Substitutions in an antibody Fv against a bacterial BON domain-containing protein

The target is a bacterial BON domain-containing protein: MVDGDTGGVVTLRGNVDSMAQKDLTTEYARDVEGVTKVNNEMTVSAMNKKPAESTVVEKVGALLEAVDDASITALVKTTLRYHRSTSALKPTVETHEGIVSMQGNATTAAQKDLATKLVSDLHGVKKVVNNMTVE

The starting Fv, numbered sequentially along each of its chains, VH and VL: VH: EVQLQESGAELMKPGASVKISCKATGYAPGPNIIEWIKQRPGHSLEWIGEIDIDYDATYYNEKVKGKVTFTADASSNTAYMQLSSLTSEDSAVYYCARVTLDNAYWGQGTTLTVSS VL: DIELTQSPATLSVTPGDSVSLSCRASQSVLIYLHWYQQKSHESPRLLIKYASLLISGIPSRFSGSGSGTDFTLSINSVETEDFGVYFCQQSLELPFTFGGGTKLDIK

Here is the predicted structure of the unmutated complex.
């Protein structure tokens, strides 16, 4: 058994081709028995500079013109659907005055936490209440 | 760039079952989701549903519940659609597609003919 | 399900004409309305995503506009290769749905 350095802490190092691959590697490492924390120090190759997907989400957000609750809900769903690590979640999403709530099931705590982070970074979102259950 | 190759045309009798394949090669960003679309002659396109090849996660249009089953083989990056209890209403071209945030890649279509 | 109604059903034009094709949704789809072209015996080809974003490789004579419930695909100076059927599709809600199509014919 190769233990983690300090109570199940795993540090990942090396190169990956994309930010999506880096996130996926973190997710897999969190699912290993005995792992309590993952420090992902992997480098995303400069030749795989980040990502047309992020730019297109920004373009979609700009096209929605109004920053109202319906547009925020739609952008949240689009963002989660087109991210490799969150696309299977398909949460119920409601937005009220820029406060986004999500309900549903997630397979891992890492997927749930990633969904919260992705949604928190979207334009118009003031707060995220992630009520998804980890099963 | 992603290319989708579907299995060949099928001639089937009513009551039979058929399995159509869609093999994806090449890279596209985002989740590995294959969507299935039906087009009867002289009709528009009808979304059947989708499967995430990597997570084996499915979603079906309610209108096809009980008719269609999606499966996948992640090692060959191939999605499958099985149609059961075939009737003449199942005669159509069936497309698979990989839709990304800013593009869409379609298979060539599989023609299914169901005749008595 | 969100119903998409396309008009006209058929449009006969001479190459060089400019045309507009309409798609109306039964409820708002915001900007989640996409346009496809399908030529005889071919797979659909994506032209425009999110109402107005032209897909890489599609000629600039194609453009899209609209939001909510009313959408337009415009073709400036139709070329002979543009004849075929045009479909709109919404992706705001599952199940995704398509319009009935507009056939663009040579006069």
């Amino acid at each position: 058994m190769v233990d983690g350095d300090t109570g199940g802490v795993v540090t990942l190092r090396g190169n990956v081709d994309s930010m999506a691959q880096k996130d996926l590697t973190t997710e897999y490492a969190r699912d290993v028995e005995g792992v309590t924390k993952v420090n992902n120090e992997m480098t995303v190759s400069a030749m795989n500079k980040k990502p047309a997907e992020s730019t297109v989400v920004e373009k979609v957000g700009a096209l929605l013109e109004a920053v109202d609750d319906a547009s925020i809900t739609a952008l949240v769903k689009t963002t989660l659907r087109y991210h490799r690590s969150t696309s299977a979640l398909k949460p119920t999403v409601e937005t009220h005055e820029g406060i986004v709530s999500m309900q549903g099931n997630a397979t891992t705590a890492a997927q749930k936490d990633l969904a919260t982070k992705l949604v928190s970074d979207l334009h118009g979102v003031k707060k995220v209440v992630n009520n998804m259950t980890v099963e | 760039e992603v290319q989708l190759q579907e299995s060949g045309a099928e001639l089937m009798k009513p009551g039979a079952s058929v399995k159509i394949s869609c093999k994806a090669t090449g890279y596209a960003p985002g989740p590995n989701i294959i969507e299935w679309i039906k087009q009867r002659p002289g009709h528009s396109l009808e979304w059947i549903g989708e499967i995430d090849i990597d997570y084996d996660a499915t979603y079906y249009n309610e209108k096809v519940k009980g008719k269609v089953t999606f499966t996948a083989d992640a090692s060959s990056n191939t999605a499958y659609m099985q149609l059961s209890s075939l009737t003449s209403e199942d005669s159509a071209v069936y497309y698979c597609a990989r839709v990304t945030l800013d593009n869409a890649y379609w298979g060539q279509g599989t023609t299914l003919t169901v005749s008595s | 399900d969100i119903e998409l109604t396309q008009s006209p059903a058929t449009l006969s034009v001479t190459p060089g004409d400019s045309v507009s094709l309409s798609c109306r949704a039964s409820q708002s789809v915001l900007i989640y309305l996409h346009w496809y072209q399908q030529k005889s015996h071919e797979s659909p080809r994506l032209l425009i995503k999110y109402a107005s974003l032209l897909i890489s490789g599609i000629p600039s004579r194609f453009s899209g506009s609209g939001s909510g419930t009313d959408f337009t695909l415009s073709i400036n100076s139709v070329e002979t290769e543009d004849f075929g059927v045009y479909f709109c599709q919404q992706s705001l809600e599952l199940p995704f749905t398509f319009g009935g199509g507009t056939k663009l014919d040579i006069k």

No experiment stands behind the structures or binding outcomes here; all are predictions.

Problem: VL Leu30 rests against target Leu64, and VL Ser52 grazes target Leu63. Is binding preserved with VL Leu30→Trp and Ser52→Trp?

Solution: No, predicted binding is greatly reduced. The variant cannot be placed reliably on the target, so no contacts explain the loss, though either bulky ring may be hard to accommodate.

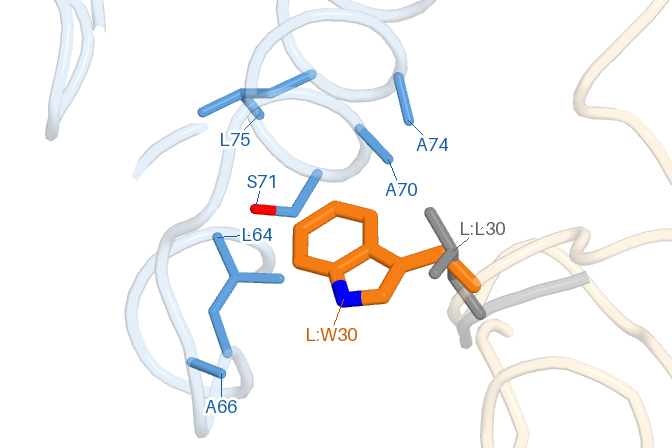
VL Leu30→Trp near target Leu64, Ala70 and Ala74, with the old side chain gray, the new one orange and target residues blue. The close-ups each come from a single predicted structure, whose polar contacts are dashed; the text counts only contacts that most of the models share.

Problem: VL Tyr32 contacts target Ala74 and Thr78, hydrogen-bonding to both, while VL Tyr50 lies against target Val60. Are VL Tyr32→Phe and Tyr50→Lys likely to strengthen binding?

Solution: No, they are predicted to be neutral and are not kept. VL Phe32 meets target Val60, Ala74 and Thr78, and VL Lys50 meets target Leu63. The lost hydrogen bonds seem dispensable, although new salt bridges elsewhere, to target Lys59 and Lys77, may compensate.

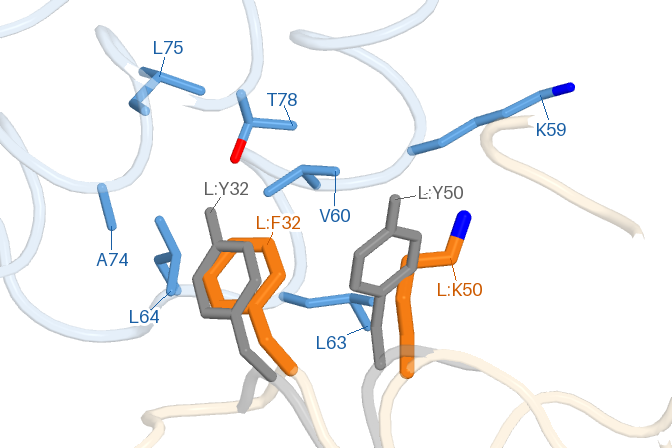
VL Tyr32→Phe and Tyr50→Lys near target Val60, Leu63, Ala74 and Thr78.

Problem: Take those same tyrosines, plus VL Phe96, which leans on target Arg81. VL Tyr32→His, Tyr50→Val and Phe96→Trp: good idea or bad?

Solution: Bad idea; modelled binding drops. VL His32 hydrogen-bonds to target Thr78, VL Val50 touches target Val56, and VL Trp96 stays on target Arg81. A hydrogen bond may be poor compensation for lost packing against target Ala74 and Thr78, but any of the substitutions could contribute.

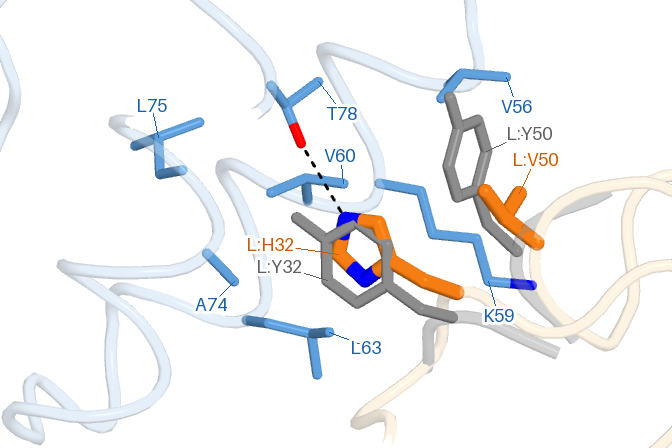
VL Tyr32→His and Tyr50→Val near target Val56, Val60, Ala74 and Thr78.

Problem: VL Leu53 has no stable contact, and VL Leu92 only brushes target Ala74. What would you expect from VL Leu53→Gln and Leu92→Lys?

Solution: Much weaker binding is expected. No dependable complex emerges, leaving the cause open. One possibility is that the added lysine is repelled by a target surface bearing Lys77 and Arg81.

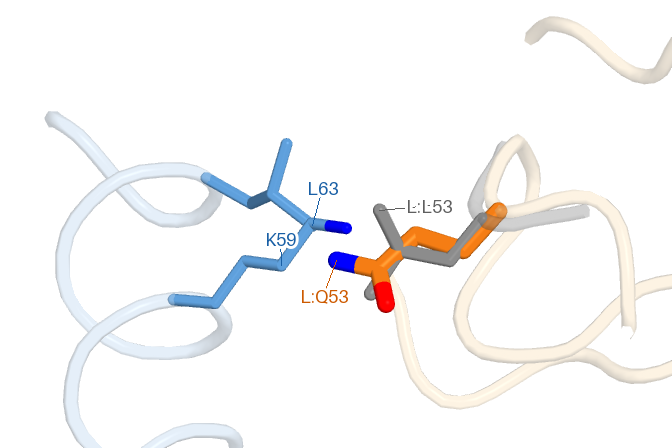
VL Leu53→Gln near target Lys59 and Leu63.

Problem: VH Val99 grazes target Tyr82, and VH Asp102 sits against target Val56. How does predicted affinity change with VH Val99→Thr and Asp102→Leu?

Solution: Predicted affinity holds steady, and the working design stands. Both new residues repeat the old contacts, suggesting that the charge at VH 102 matters little.

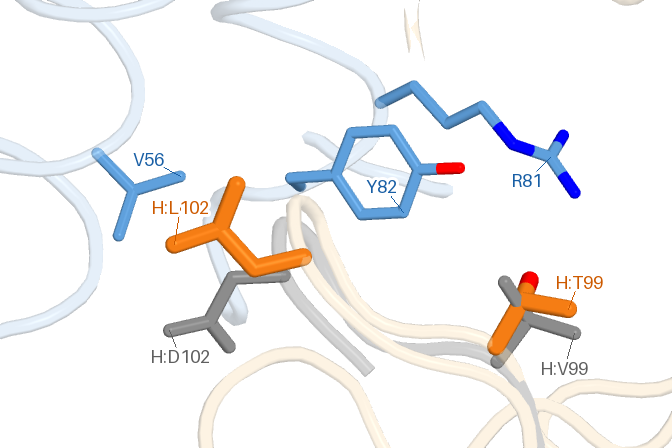
VH Val99→Thr and Asp102→Leu near target Val56, Arg81 and Tyr82.

Problem: VH Ala57 has no lasting contact, VH Leu101 touches target Glu53, Val56, Val57 and Tyr82, and VL Tyr32 engages target Ala74 and Thr78. Do VH Ala57→Ser, VH Leu101→Ile and VL Tyr32→Phe give better affinity than the working design has?

Solution: Yes, predicted affinity is better, and this becomes the working design. VH Ser57 makes no lasting contact either, VH Ile101 keeps target Val56, Val57 and Tyr82, and VL Phe32 meets target Val60, Ala74 and Thr78. Isoleucine and phenylalanine may fit this largely nonpolar helical surface better, though no substitution is tested alone.

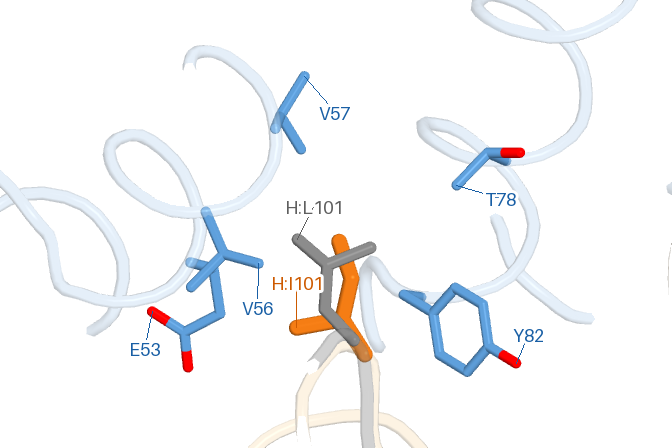
VH Leu101→Ile near target Val56, Val57, Thr78 and Tyr82.

Problem: VH Thr100 skims target Tyr82, and VL Leu30 rests on target Leu64. Is binding preserved with VH Thr100→Lys and VL Leu30→Thr?

Solution: No, computed binding is reduced. VH Lys100 still only skims target Tyr82, VL Thr30 shifts to target Ala70 and Ala74, and VL Phe32 loses target Val60. Threonine may be too short and polar to replace the leucine-to-leucine contact.

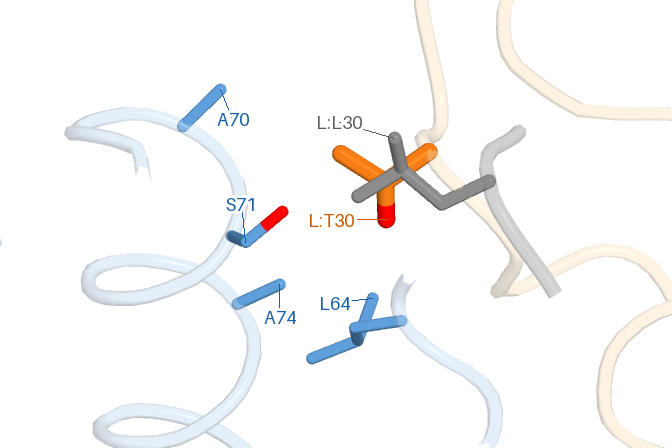
VL Leu30→Thr near target Leu64, Ala70 and Ala74.

Problem: The VH Gly30 backbone hydrogen-bonds to target Arg84, VL Tyr50 contacts target Val60, and VL Leu92 brushes target Ala74. Are VH Gly30→Pro, VL Tyr50→Val and VL Leu92→Gln likely to strengthen binding?

Solution: No, they are predicted to weaken it greatly. VH Pro30 touches target Arg84 without the hydrogen bond, and VH Pro31 loses that arginine. VL Val50 meets target Leu63, while VL Gln92 grazes target Lys77. Rigid proline may distort the VH loop, though the VL changes could share the blame.

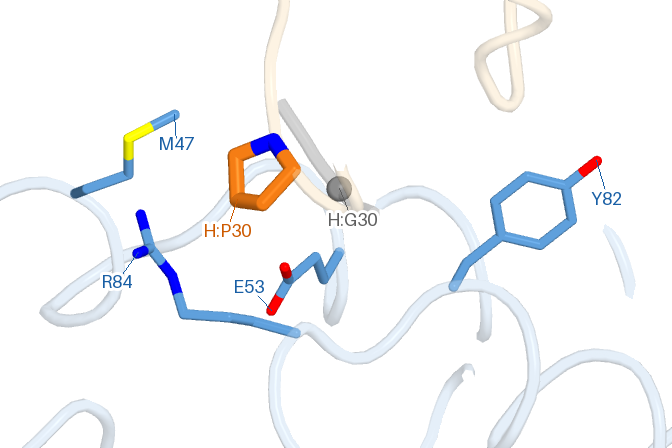
VH Gly30→Pro near target Glu53, Tyr82 and Arg84.

Problem: Neither VH Asn32 nor VL Leu94 touches the target consistently. VH Asn32→Leu with VL Leu94→Glu: good idea or bad?

Solution: Good idea; predicted affinity rises, and both join the working design. VL Glu94 forms a salt bridge with target Arg81, and VH Leu32 brushes target Arg84. VH Tyr55 now hydrogen-bonds to the target Arg84 backbone and touches target Ala88. Another acid beside a basic patch plausibly helps, but so may the VH rearrangement.

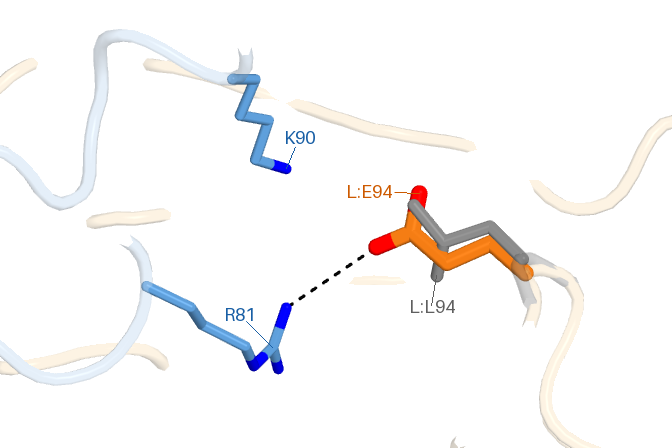
VL Leu94→Glu near target Arg81 and Lys90.

Problem: VL Phe32 now covers target Ala74 and Thr78, and VL Leu92 grazes that alanine. What would you expect from VL Phe32→Asn and Leu92→Phe?

Solution: Binding is expected to weaken sharply. VL Asn32 scarcely reaches the ring's former partners, VL Phe92 only skims target Lys77, and the bridge from VL Glu94 to target Arg81 disappears. A small amide probably cannot fill the ring's place.

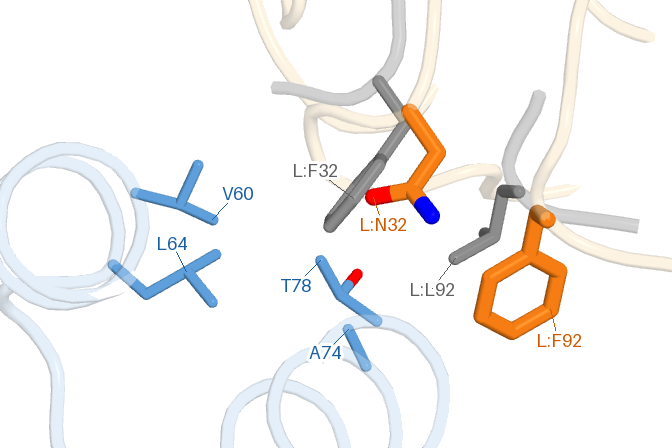
VL Phe32→Asn and Leu92→Phe near target Ala74 and Thr78.

Problem: VH Asp52 hydrogen-bonds to target Ser87, VH Val99 grazes target Tyr82, and VH Asp102 touches target Val56. How does predicted affinity respond to VH Asp52→Asn, Val99→Asp and Asp102→Ile?

Solution: Predicted affinity holds steady, so none is kept. VH Asn52 and Ile102 preserve the old contacts. VH Asp99 adds a salt bridge to target Arg81, plus packing and a hydrogen bond with target Tyr82. The cost of stripping water from a carboxylate may cancel these gains.

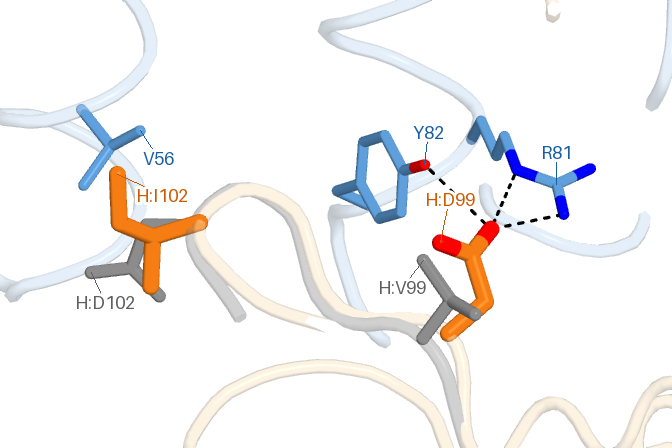
VH Val99→Asp and Asp102→Ile near target Val56, Arg81 and Tyr82.

Problem: VH Pro29 touches target Glu53, and VH Ile101 nestles among target Val56, Val57, Thr78 and Tyr82. Do VH Pro29→Tyr and Ile101→Leu improve on the working design's affinity?

Solution: No, modelled affinity is poorer. VH Tyr29 adds a hydrogen bond to target Glu53, but VH Leu101 misses target Thr78. Isoleucine's branching may suit this site better, unless the new tyrosine is responsible.

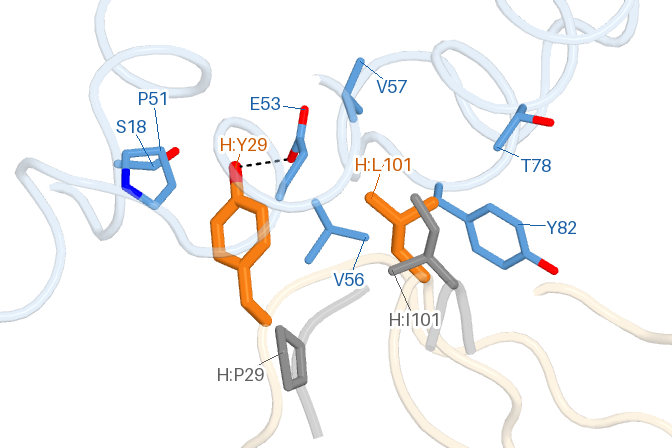
VH Pro29→Tyr and Ile101→Leu near target Glu53, Val57, Thr78 and Tyr82.

Problem: VH Pro31 lies against target Tyr82, Arg84 and Ser87, VL Leu30 against target Leu64, and VL Phe32 against target Ala74 and Thr78. Is binding preserved with VH Pro31→Phe, VL Leu30→Ile and VL Phe32→Leu?

Solution: No, predicted binding falls steeply. VH Phe31 retains only target Arg84, VL Leu32 retains only target Ala74, and VL Ile30 moves to target Ala70 and Ala74. VH Tyr55 also loses its hydrogen bond. Every replacement is nonpolar, so shape seems to matter as well as hydrophobicity.

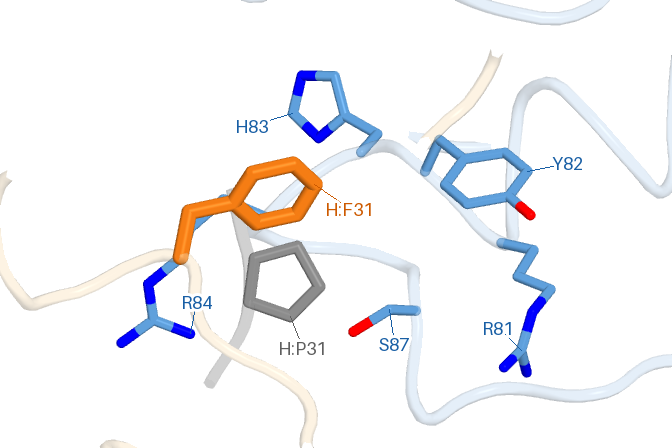
VH Pro31→Phe near target Tyr82, Arg84 and Ser87.

Problem: VL Ile31 contacts target Leu63 and Leu64, VL Phe32 covers target Ala74 and Thr78, and VL Ser52 grazes target Leu63. Are VL Ile31→Arg, Phe32→Leu and Ser52→Gly likely to strengthen binding?

Solution: No, they are predicted to weaken it. VL Arg31 keeps target Leu64 and hydrogen-bonds to the target Leu63 backbone, while VL Gly52 loses contact. VL Leu32 reaches target Leu64 and Ala74 but misses Thr78, and the VL Glu94 salt bridge breaks. Losing the ring is again a plausible cause.

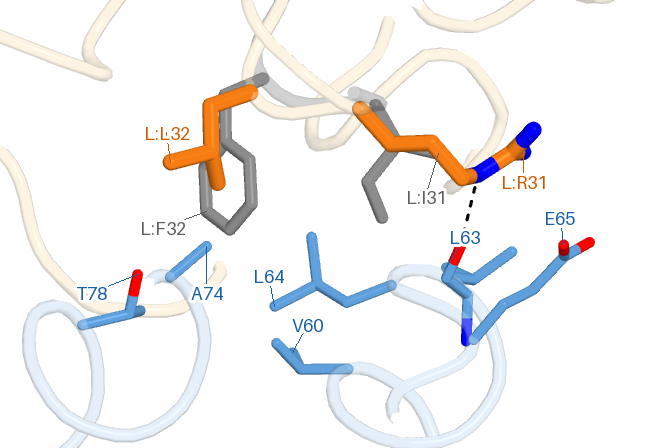
VL Ile31→Arg and Phe32→Leu near target Leu63, Leu64, Ala74 and Thr78.

Problem: VL Ile31 touches target Leu63 and Leu64, and VL Phe96 leans on target Arg81. VL Ile31→Val with Phe96→Arg: good idea or bad?

Solution: Neither, really. Predicted binding holds steady, and the working design stays. VL Val31 keeps both leucine contacts, while VL Arg96 brings a like charge near target Arg81. The binder's nearby glutamates may soften the repulsion.

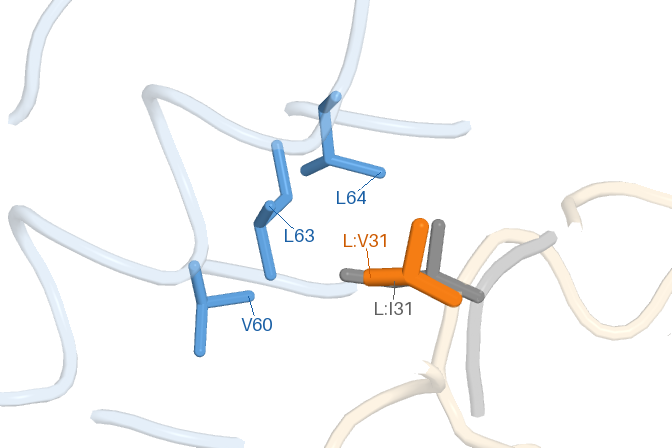
VL Ile31→Val near target Val60, Leu63 and Leu64.

The best design carries VH Asn32→Leu, Ala57→Ser and Leu101→Ile with VL Tyr32→Phe and Leu94→Glu. It is predicted to bind far better than the start, with moderate confidence in the modelled interface.

Its sequence: VH: EVQLQESGAELMKPGASVKISCKATGYAPGPLIIEWIKQRPGHSLEWIGEIDIDYDSTYYNEKVKGKVTFTADASSNTAYMQLSSLTSEDSAVYYCARVTIDNAYWGQGTTLTVSS VL: DIELTQSPATLSVTPGDSVSLSCRASQSVLIFLHWYQQKSHESPRLLIKYASLLISGIPSRFSGSGSGTDFTLSINSVETEDFGVYFCQQSLEEPFTFGGGTKLDIK

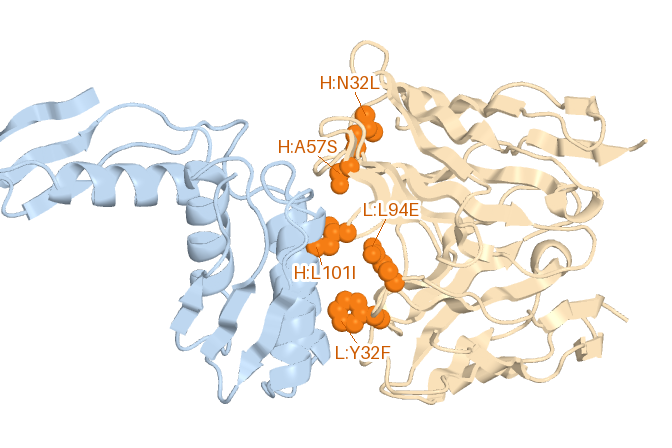
The final complex, with the target pale blue, the binder pale orange and the substituted side chains as orange spheres.

What does this target want? On its helices, the predictions favor closely fitting nonpolar side chains: VH Ile101 against target Val56, Val57, Thr78 and Tyr82, VL Phe32 over target Ala74 and Thr78, VL Leu30 on target Leu64, and isoleucine or valine at VL 31. Around target Arg81 and Lys90 they favor acids, supplied by VH Glu35, VH Glu50 and VL Glu94. Along the target loop from Arg84 to Ala88, they favor compact VH Gly30 and Pro31, supported by polar contacts from VH Asp52, Asp54 and Tyr55. VH 99 and 102 appear tolerant.

The predictions argue against histidine, asparagine or leucine at VL 32, against reshaping VH 30 and 31, and against replacing VL Leu30 or even VL Leu92, whose faint contact does not explain its apparent importance. Each warning rests on substitutions made together, so blame for any single one remains an inference.